The target is a DUF4907 domain-containing protein from Flavobacterium.

Target sequence: MTTKINNYYRCIKLYSTIAVLLLLTSSCNTKQTNAPQSTVYRAGSGFGYSISIKGKLLIKQDFIPGIEGNTAFCDSLDAVKVSNCVIDKIKHKQMPGITQQDLDSLKIKTKC

Starting nanobody, numbered sequentially along the chain: EVQLVESGGGLVQAGGSLRLSCVASGITIDDGLLAWYRQPPGNERDWVATILDELTMYADSVKGRFTVSRDNAKNTLYLQMNSLEPEDTATYYCWDYLNQIWGQGTLVTVSS

Folding the sequences together gives this model.
């Protein structure tokens, strides 16, 4: 003799409460920030960075600034350090450029 | 094809005023990061001013005398130079940080 099990009401109740909870979490705004934002990306065999404000691209830097030649950053950490230095200069109303002295102070690798 | 073309340079007496223009073609400079540089005879190119949206930044040597602005409708960057001094004698260049391009320059000569 086979035994029947009748439990489908429990499953409906559980899925219903989970679905309602998910609907209560609404996505927030698409508010643009006024602060400069940097993004690091692959550039050729190395890395570069970009800087944007309010979603508008302002700087696209594929190569290490402040030196001769077209050499990308050796690793993403160096690109982060330099991009943050540029952002800091913008925030303090300073020339948004990188000198050899800046690269030396940040210990940026220029030979990969 | 992307170009920056400076104009408005010339000979002016000390204490005089001059307005330089930099017309962009092949790109839109609206809300971009743009600068003026100058190269005195026999010297390196020096930063003068930068504009980013409504934010303006100036070298100490020109603060209070020079004003950078832009007209998005004309795709043109301006440098208003007042109270000119012989030390302001230079070839003036505009610079676009995003595309990393220079204009050809316009010569300003300030006579004593």
């Amino acid at each position: 003799m086979t035994t029947k099990i009748n439990n489908y009401y429990r499953c409906i109740k559980l899925y219903s409460t989970i679905a309602v909870l998910l609907l209560l979490t609404s996505s927030c705004n698409t508010k643009q920030t006024n602060a400069p934002q940097s993004t690091v990306y692959r550039a050729g065999s190395g890395f570069g960075y970009s800087i944007s404000i309010k979603g508008k691209l302002l700087i696209k830097q594929d190569f290490i600034p402040g030196i001769e030649g077209n050499t990308a950053f050796c690793d993403s950490l160096d690109a982060v350090k330099v991009s943050n230095c540029v952002i800091d200069k913008i925030k303090h109303k300073q020339m948004p450029g990188i000198t050899q002295q800046d690269l030396d102070s940040l210990k940026i690798k220029t030979k990969c | 094809e992307v170009q920056l073309v400076e104009s408005g340079g010339g000979l002016v007496q000390a204490g005089g005023s001059l307005r330089l223009s930099c017309v962009a073609s092949g790109i839109t400079i609206d809300d971009g990061l743009l600068a003026w540089y100058r190269q005195p005879p026999g010297n390196e190119r020096d930063w003068v001013a930068t504009i980013l949206d409504e934010l303006t930044m100036y070298a100490d040597s020109v603060k209070g005398r020079f004003t950078v602005s832009r007209d998005n409708a004309k795709n043109t960057l301006y440098l208003q130079m007042n109270s000119l001094e012989p030390e302001d004698t230079a070839t003036y260049y505009c610079w676009d940080y995003l595309n990393q391009i220079w204009g050809q320059g316009t010569l300003v000569t300030v006579s004593s």

All structures and effects described here were computed, and none was measured by experiment.

## Mutant 1: D53K

D53K was predicted to be damaging. In the starting design, D53 in the nanobody's CDR2 formed a salt bridge with target K54, whereas the mutant could not be placed reliably on the target. Lysine would put one positive charge beside another, so repulsion was a likely cause. The starting design remained the incumbent, the best design so far.

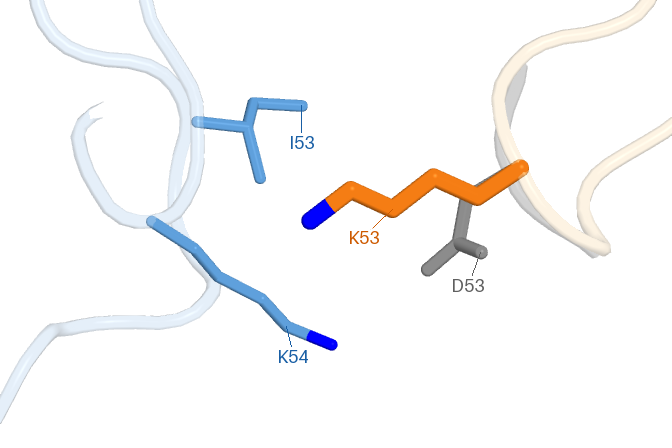
D53K overlaid on the earlier pose near target I53 and K54, with the old side chain in gray, the new one in orange and target residues in blue. In every panel, a dashed line is a polar contact in that particular model; the discussion ignores those that don't recur across predictions.

## Mutant 2: D31A

The prediction for D31A, in CDR1, was also damaging. D31 had rested against target K56, and with alanine no convincing binding mode emerged. Removing an acidic side chain next to a lysine probably cost both contact and electrostatic attraction.

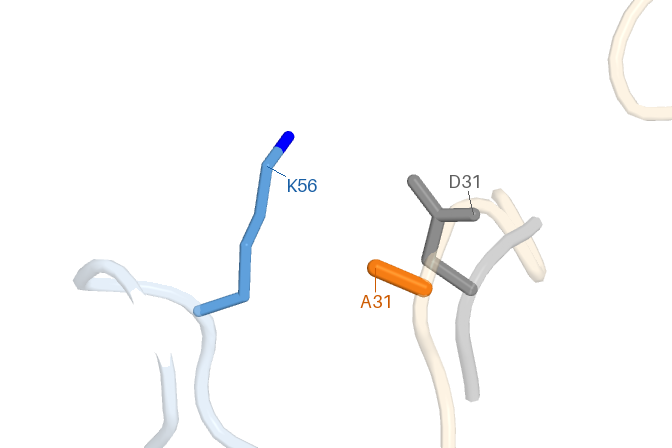
D31A beside target K56.

## Mutant 3: G32W+L98D

Together, G32W+L98D were predicted to be damaging, and the nanobody's position became uncertain. G32 in CDR1 had only grazed target L58. L98 in CDR3 had packed against the target strand at L57, L58 and I59, with a backbone-to-backbone hydrogen bond to L58. Aspartate seems ill suited to that nonpolar surface, though the bulky tryptophan may have contributed.

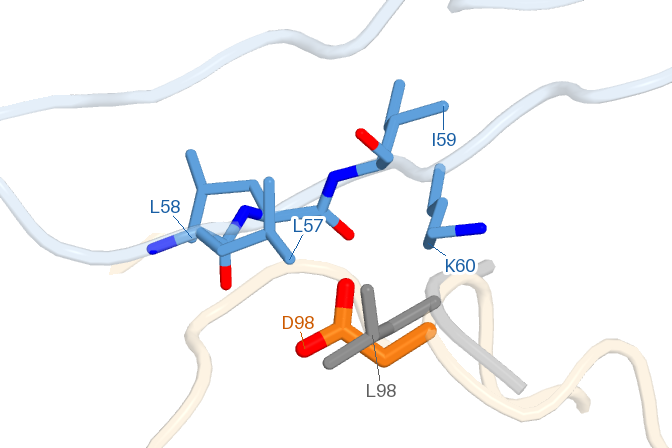
L98D overlaid on the earlier pose, with target L57, L58, I59 and K60.

## Mutant 4: L33M

L33M, in CDR1, was predicted to be advantageous and became the incumbent. Leucine had packed against target I59, while methionine also reached L58, I90 and P96. Its longer, flexible side chain appeared to fit this hydrophobic patch more fully. Elsewhere, framework W47 gained contact with target P96, and the nanobody's Q100 formed a hydrogen bond to the backbone of target K60.

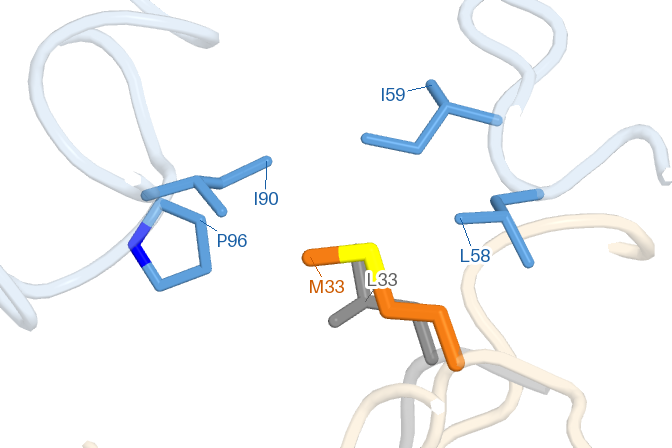
L33M among target L58, I59, I90 and P96.

## Mutant 5: L52V

L52V, in CDR2, was predicted to be strongly advantageous and was carried forward with M33. Leucine had touched target L58 and I90, and valine kept only L58. However, the nanobody's D53 now packed against target K54, and its M57 against target P96. The smaller side chain may have let the loop settle closer, a reminder to inspect a mutation's neighbours too.

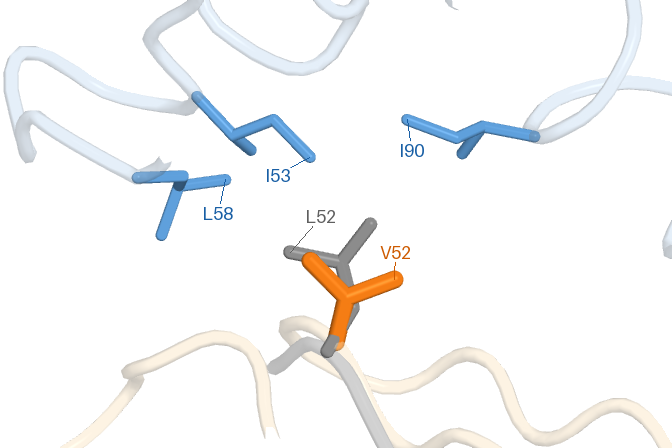
L52V with target I53, L58 and I90.

## Mutant 6: Y97W

In CDR3, Y97W was predicted to be severely damaging. Tryptophan lay against target P96 just as tyrosine had, but the nanobody's W47 and T50 both lost contact with that proline. A backbone hydrogen bond between its D30 and target K56 also disappeared. The larger ring probably displaced the surrounding interface.

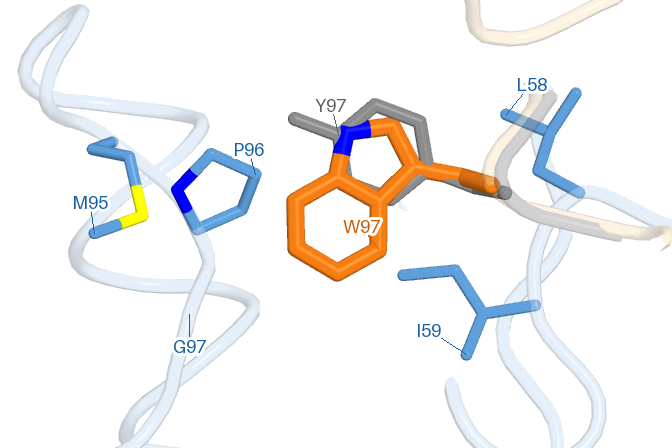
Y97W near target L58, I59, M95 and P96.

## Mutant 7: M57Q+Y97I

M57Q+Y97I proved highly damaging in the prediction, leaving no dependable model of the complex. M57 in CDR2 had packed against target K93 and P96, and Y97 against P96. One mutation added polarity and the other removed an aromatic ring, so either could have disrupted packing around the proline.

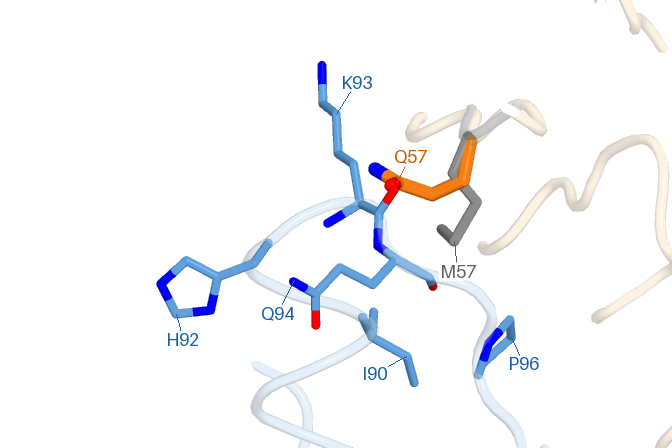
M57Q overlaid on the earlier pose, with target I90, K93, Q94 and P96.

## Mutant 8: L55F

L55F, in CDR2, was predicted to be damaging. Leucine had lain against target K93, whereas phenylalanine contacted target I90 instead, and the nanobody's M57 also picked up I90. These new contacts did not compensate, perhaps because an aliphatic side chain fits better along the hydrocarbon stem of K93.

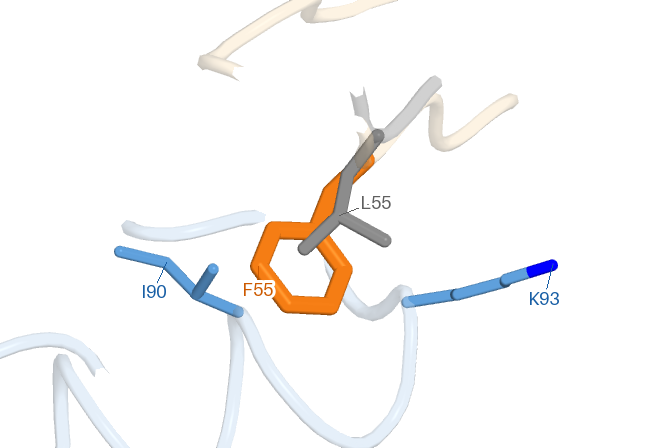
L55F with target I90 and K93.

## Mutant 9: M33Y+D53M

A strongly damaging effect was predicted for M33Y+D53M, which had no credible placement on the target. M33 had nestled among target L58, I59, I90 and P96, where a rigid tyrosine may not fit. D53M simultaneously removed the charge that paired with target K54. This mutant alone could not separate the two effects.

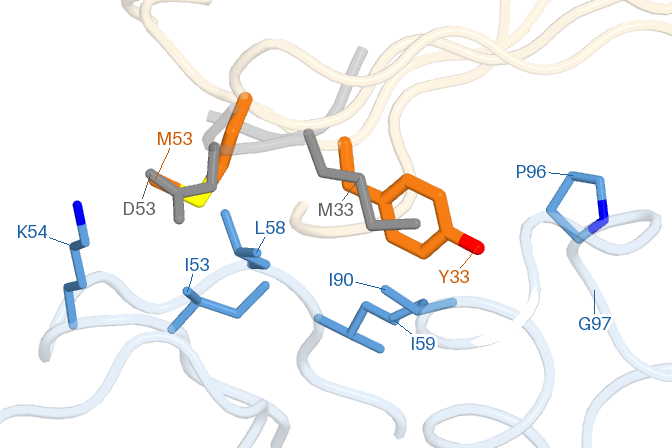
M33Y+D53M with target I53, K54, L58, I59, I90 and P96.

## Mutant 10: L55W+Y97M

L55W+Y97M was likewise predicted to be very damaging. L55 had contacted target K93 and Y97 target P96, but the new contacts could not be modelled with confidence. Each position had already responded badly to a substitution of its own, so the added bulk at 55 and the lost ring at 97 were both plausible causes.

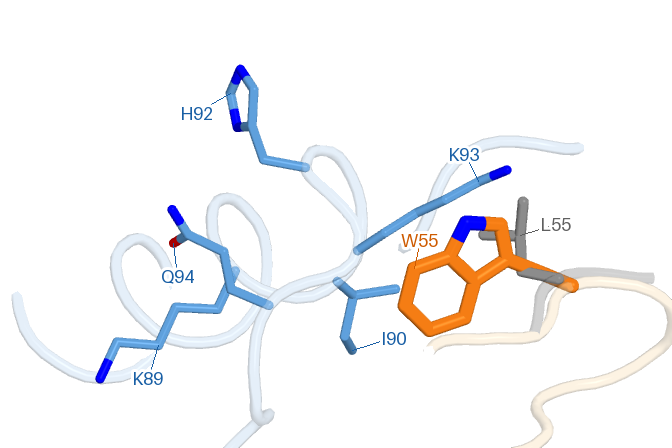
L55W overlaid on the earlier pose, with target K89, I90, K93 and Q94.

## Mutant 11: D53A

D53A was predicted to be tolerated, performing about as well as the incumbent without replacing it. Aspartate's packing and salt bridge with target K54 vanished, and alanine made no consistent contact, while the nanobody's D31 gained packing against target K56. The salt bridge therefore seemed dispensable. In hindsight, D53K probably suffered more from introducing lysine than from losing aspartate.

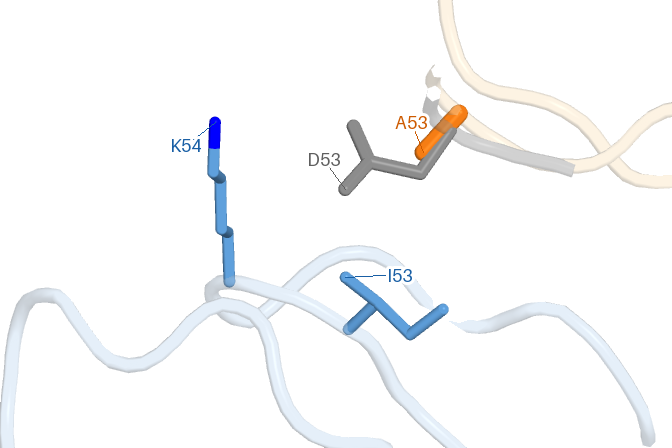
D53A near target I53 and K54.

## Mutant 12: L98F

The model predicted L98F to be severely damaging. Leucine had fitted against target L57, L58 and I59 while its backbone bonded to L58, but phenylalanine yielded no reliable complex. Because both residues are hydrophobic, shape was the likelier problem: a broad ring may keep the two backbones from pairing.

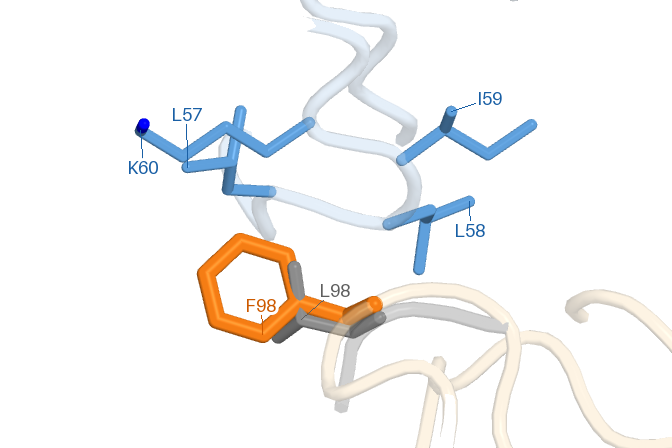
L98F with target L57, L58, I59 and K60.

## Mutant 13: Y97M+L98G

Combining Y97M+L98G was predicted to be highly damaging, again with no well-defined binding mode. The mutations removed the ring resting on target P96 and the side chain covering target L57, L58 and I59. Glycine can still form backbone hydrogen bonds, but it offers little packing and may loosen the loop. Neither mutation could be blamed individually.

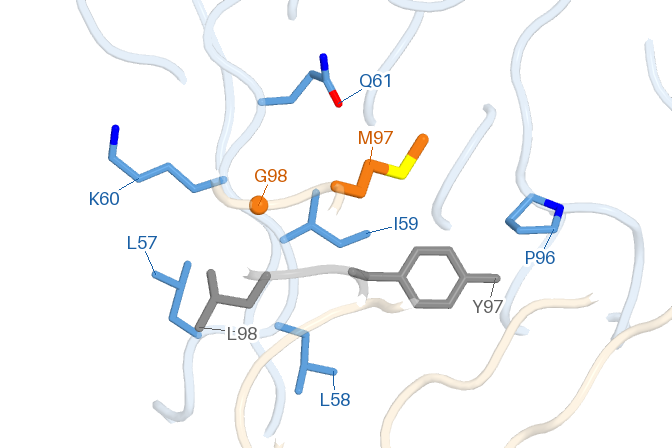
Y97M+L98G with target L57, L58, I59, K60, Q61 and P96.

## Mutant 14: L55I+Q100K

L55I+Q100K was predicted to be advantageous, and both mutations joined the incumbent. Isoleucine preserved leucine's contact with target K93. In CDR3, Q100 had by now only brushed target K60 and Q61, whereas lysine formed a hydrogen bond to the K60 backbone. The backbone bond from the nanobody's D30 to target K56 was lost. Lysine's reach may have helped, but the gain could only be credited to the pair.

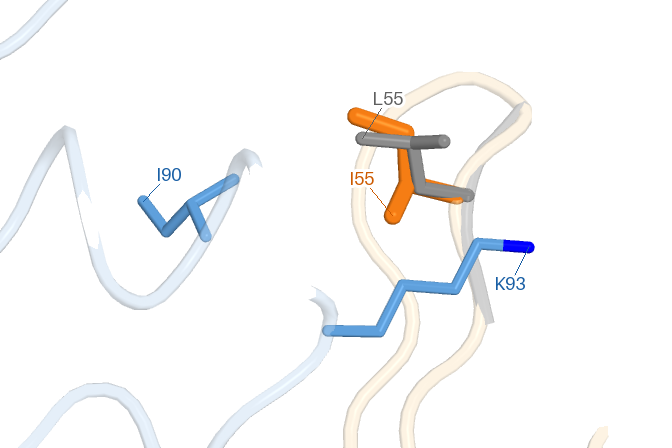
L55I with target I90 and K93.

## Mutant 15: G32H

An advantageous effect was predicted for G32H, which was carried forward. Histidine, like glycine, made only glancing contact with target L58, so the contacts did not explain the gain. Replacing a flexible glycine might have steadied CDR1.

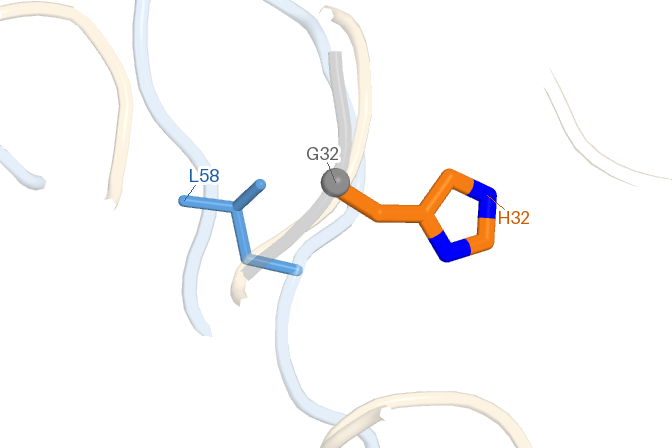
G32H near target L58.

## Mutant 16: V52W

V52W was predicted to be strongly damaging. Tryptophan kept the contacts valine made in the incumbent, with target I53 and L58, and the nanobody's K100 gained a hydrogen bond to target Q61. However, its D31 lost packing against target K56, and its D53 against target I53 and K54. As with L52V, size seemed decisive, with the large ring probably pushing neighbouring residues away.

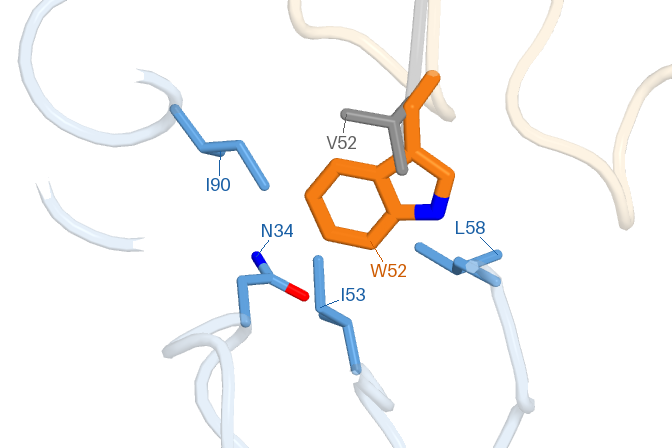
V52W with target N34, I53, L58 and I90.

## Mutant 17: D30E+T56W

D30E+T56W was predicted to be tolerated, with no clear change, and was not retained. D30 in CDR1 had skimmed target K56, and glutamate made no lasting contact. At position 56 in CDR2, threonine and tryptophan both scarcely reached target K93. Although the nanobody's V52 lost contact with target I53, the mutated positions seemed too peripheral to matter much.

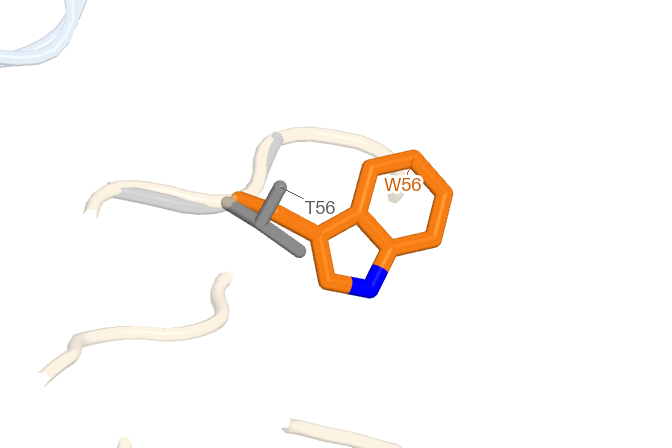
T56W, with no target residue close enough to be drawn.

## The final design

The best design overall was mutant 15, carrying G32H+L33M+L52V+L55I+Q100K. It was predicted to be far better than the start, and its interface was modelled with confidence.

Final sequence: EVQLVESGGGLVQAGGSLRLSCVASGITIDDHMLAWYRQPPGNERDWVATIVDEITMYADSVKGRFTVSRDNAKNTLYLQMNSLEPEDTATYYCWDYLNKIWGQGTLVTVSS

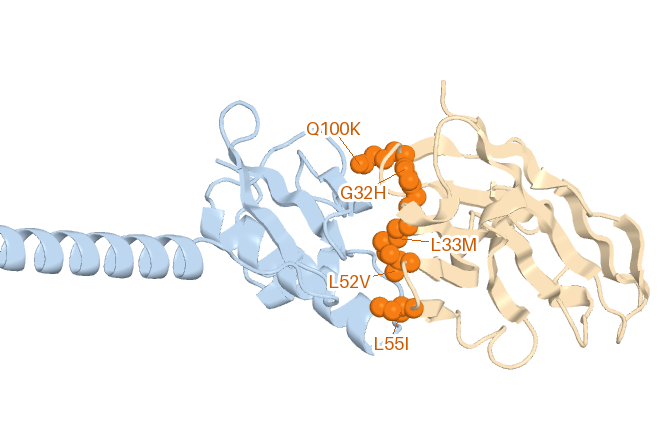
The final complex, with the target in pale blue, the nanobody in pale orange and the side chains that differ from the start as orange spheres.

## What the target favors

The predictions favored closely fitted nonpolar side chains against the target's L57–I59 strand, I90 and P96. In the nanobody, that meant flexible methionine at 33, small valine at 52 against target I53 and L58, and leucine at 98 with its backbone bonded to target L58. Tyrosine at 97 was preferred against target P96, accompanied by W47 and M57, while position 55 favored an aliphatic residue beside target K93.

Around this core, the predictions favored aspartate at 31, which formed a salt bridge with target K56 in the final design. Position 53 accepted aspartate or alanine, but not lysine, beside target K54. Histidine at 32 helped for unclear reasons, and lysine at 100 reached the target's K60 backbone, though its benefit was never isolated.

The clearest thing to avoid was extra aromatic bulk at 52, 55, 97 or 98. Even where the larger residue kept or gained a contact, the design as a whole was predicted to suffer.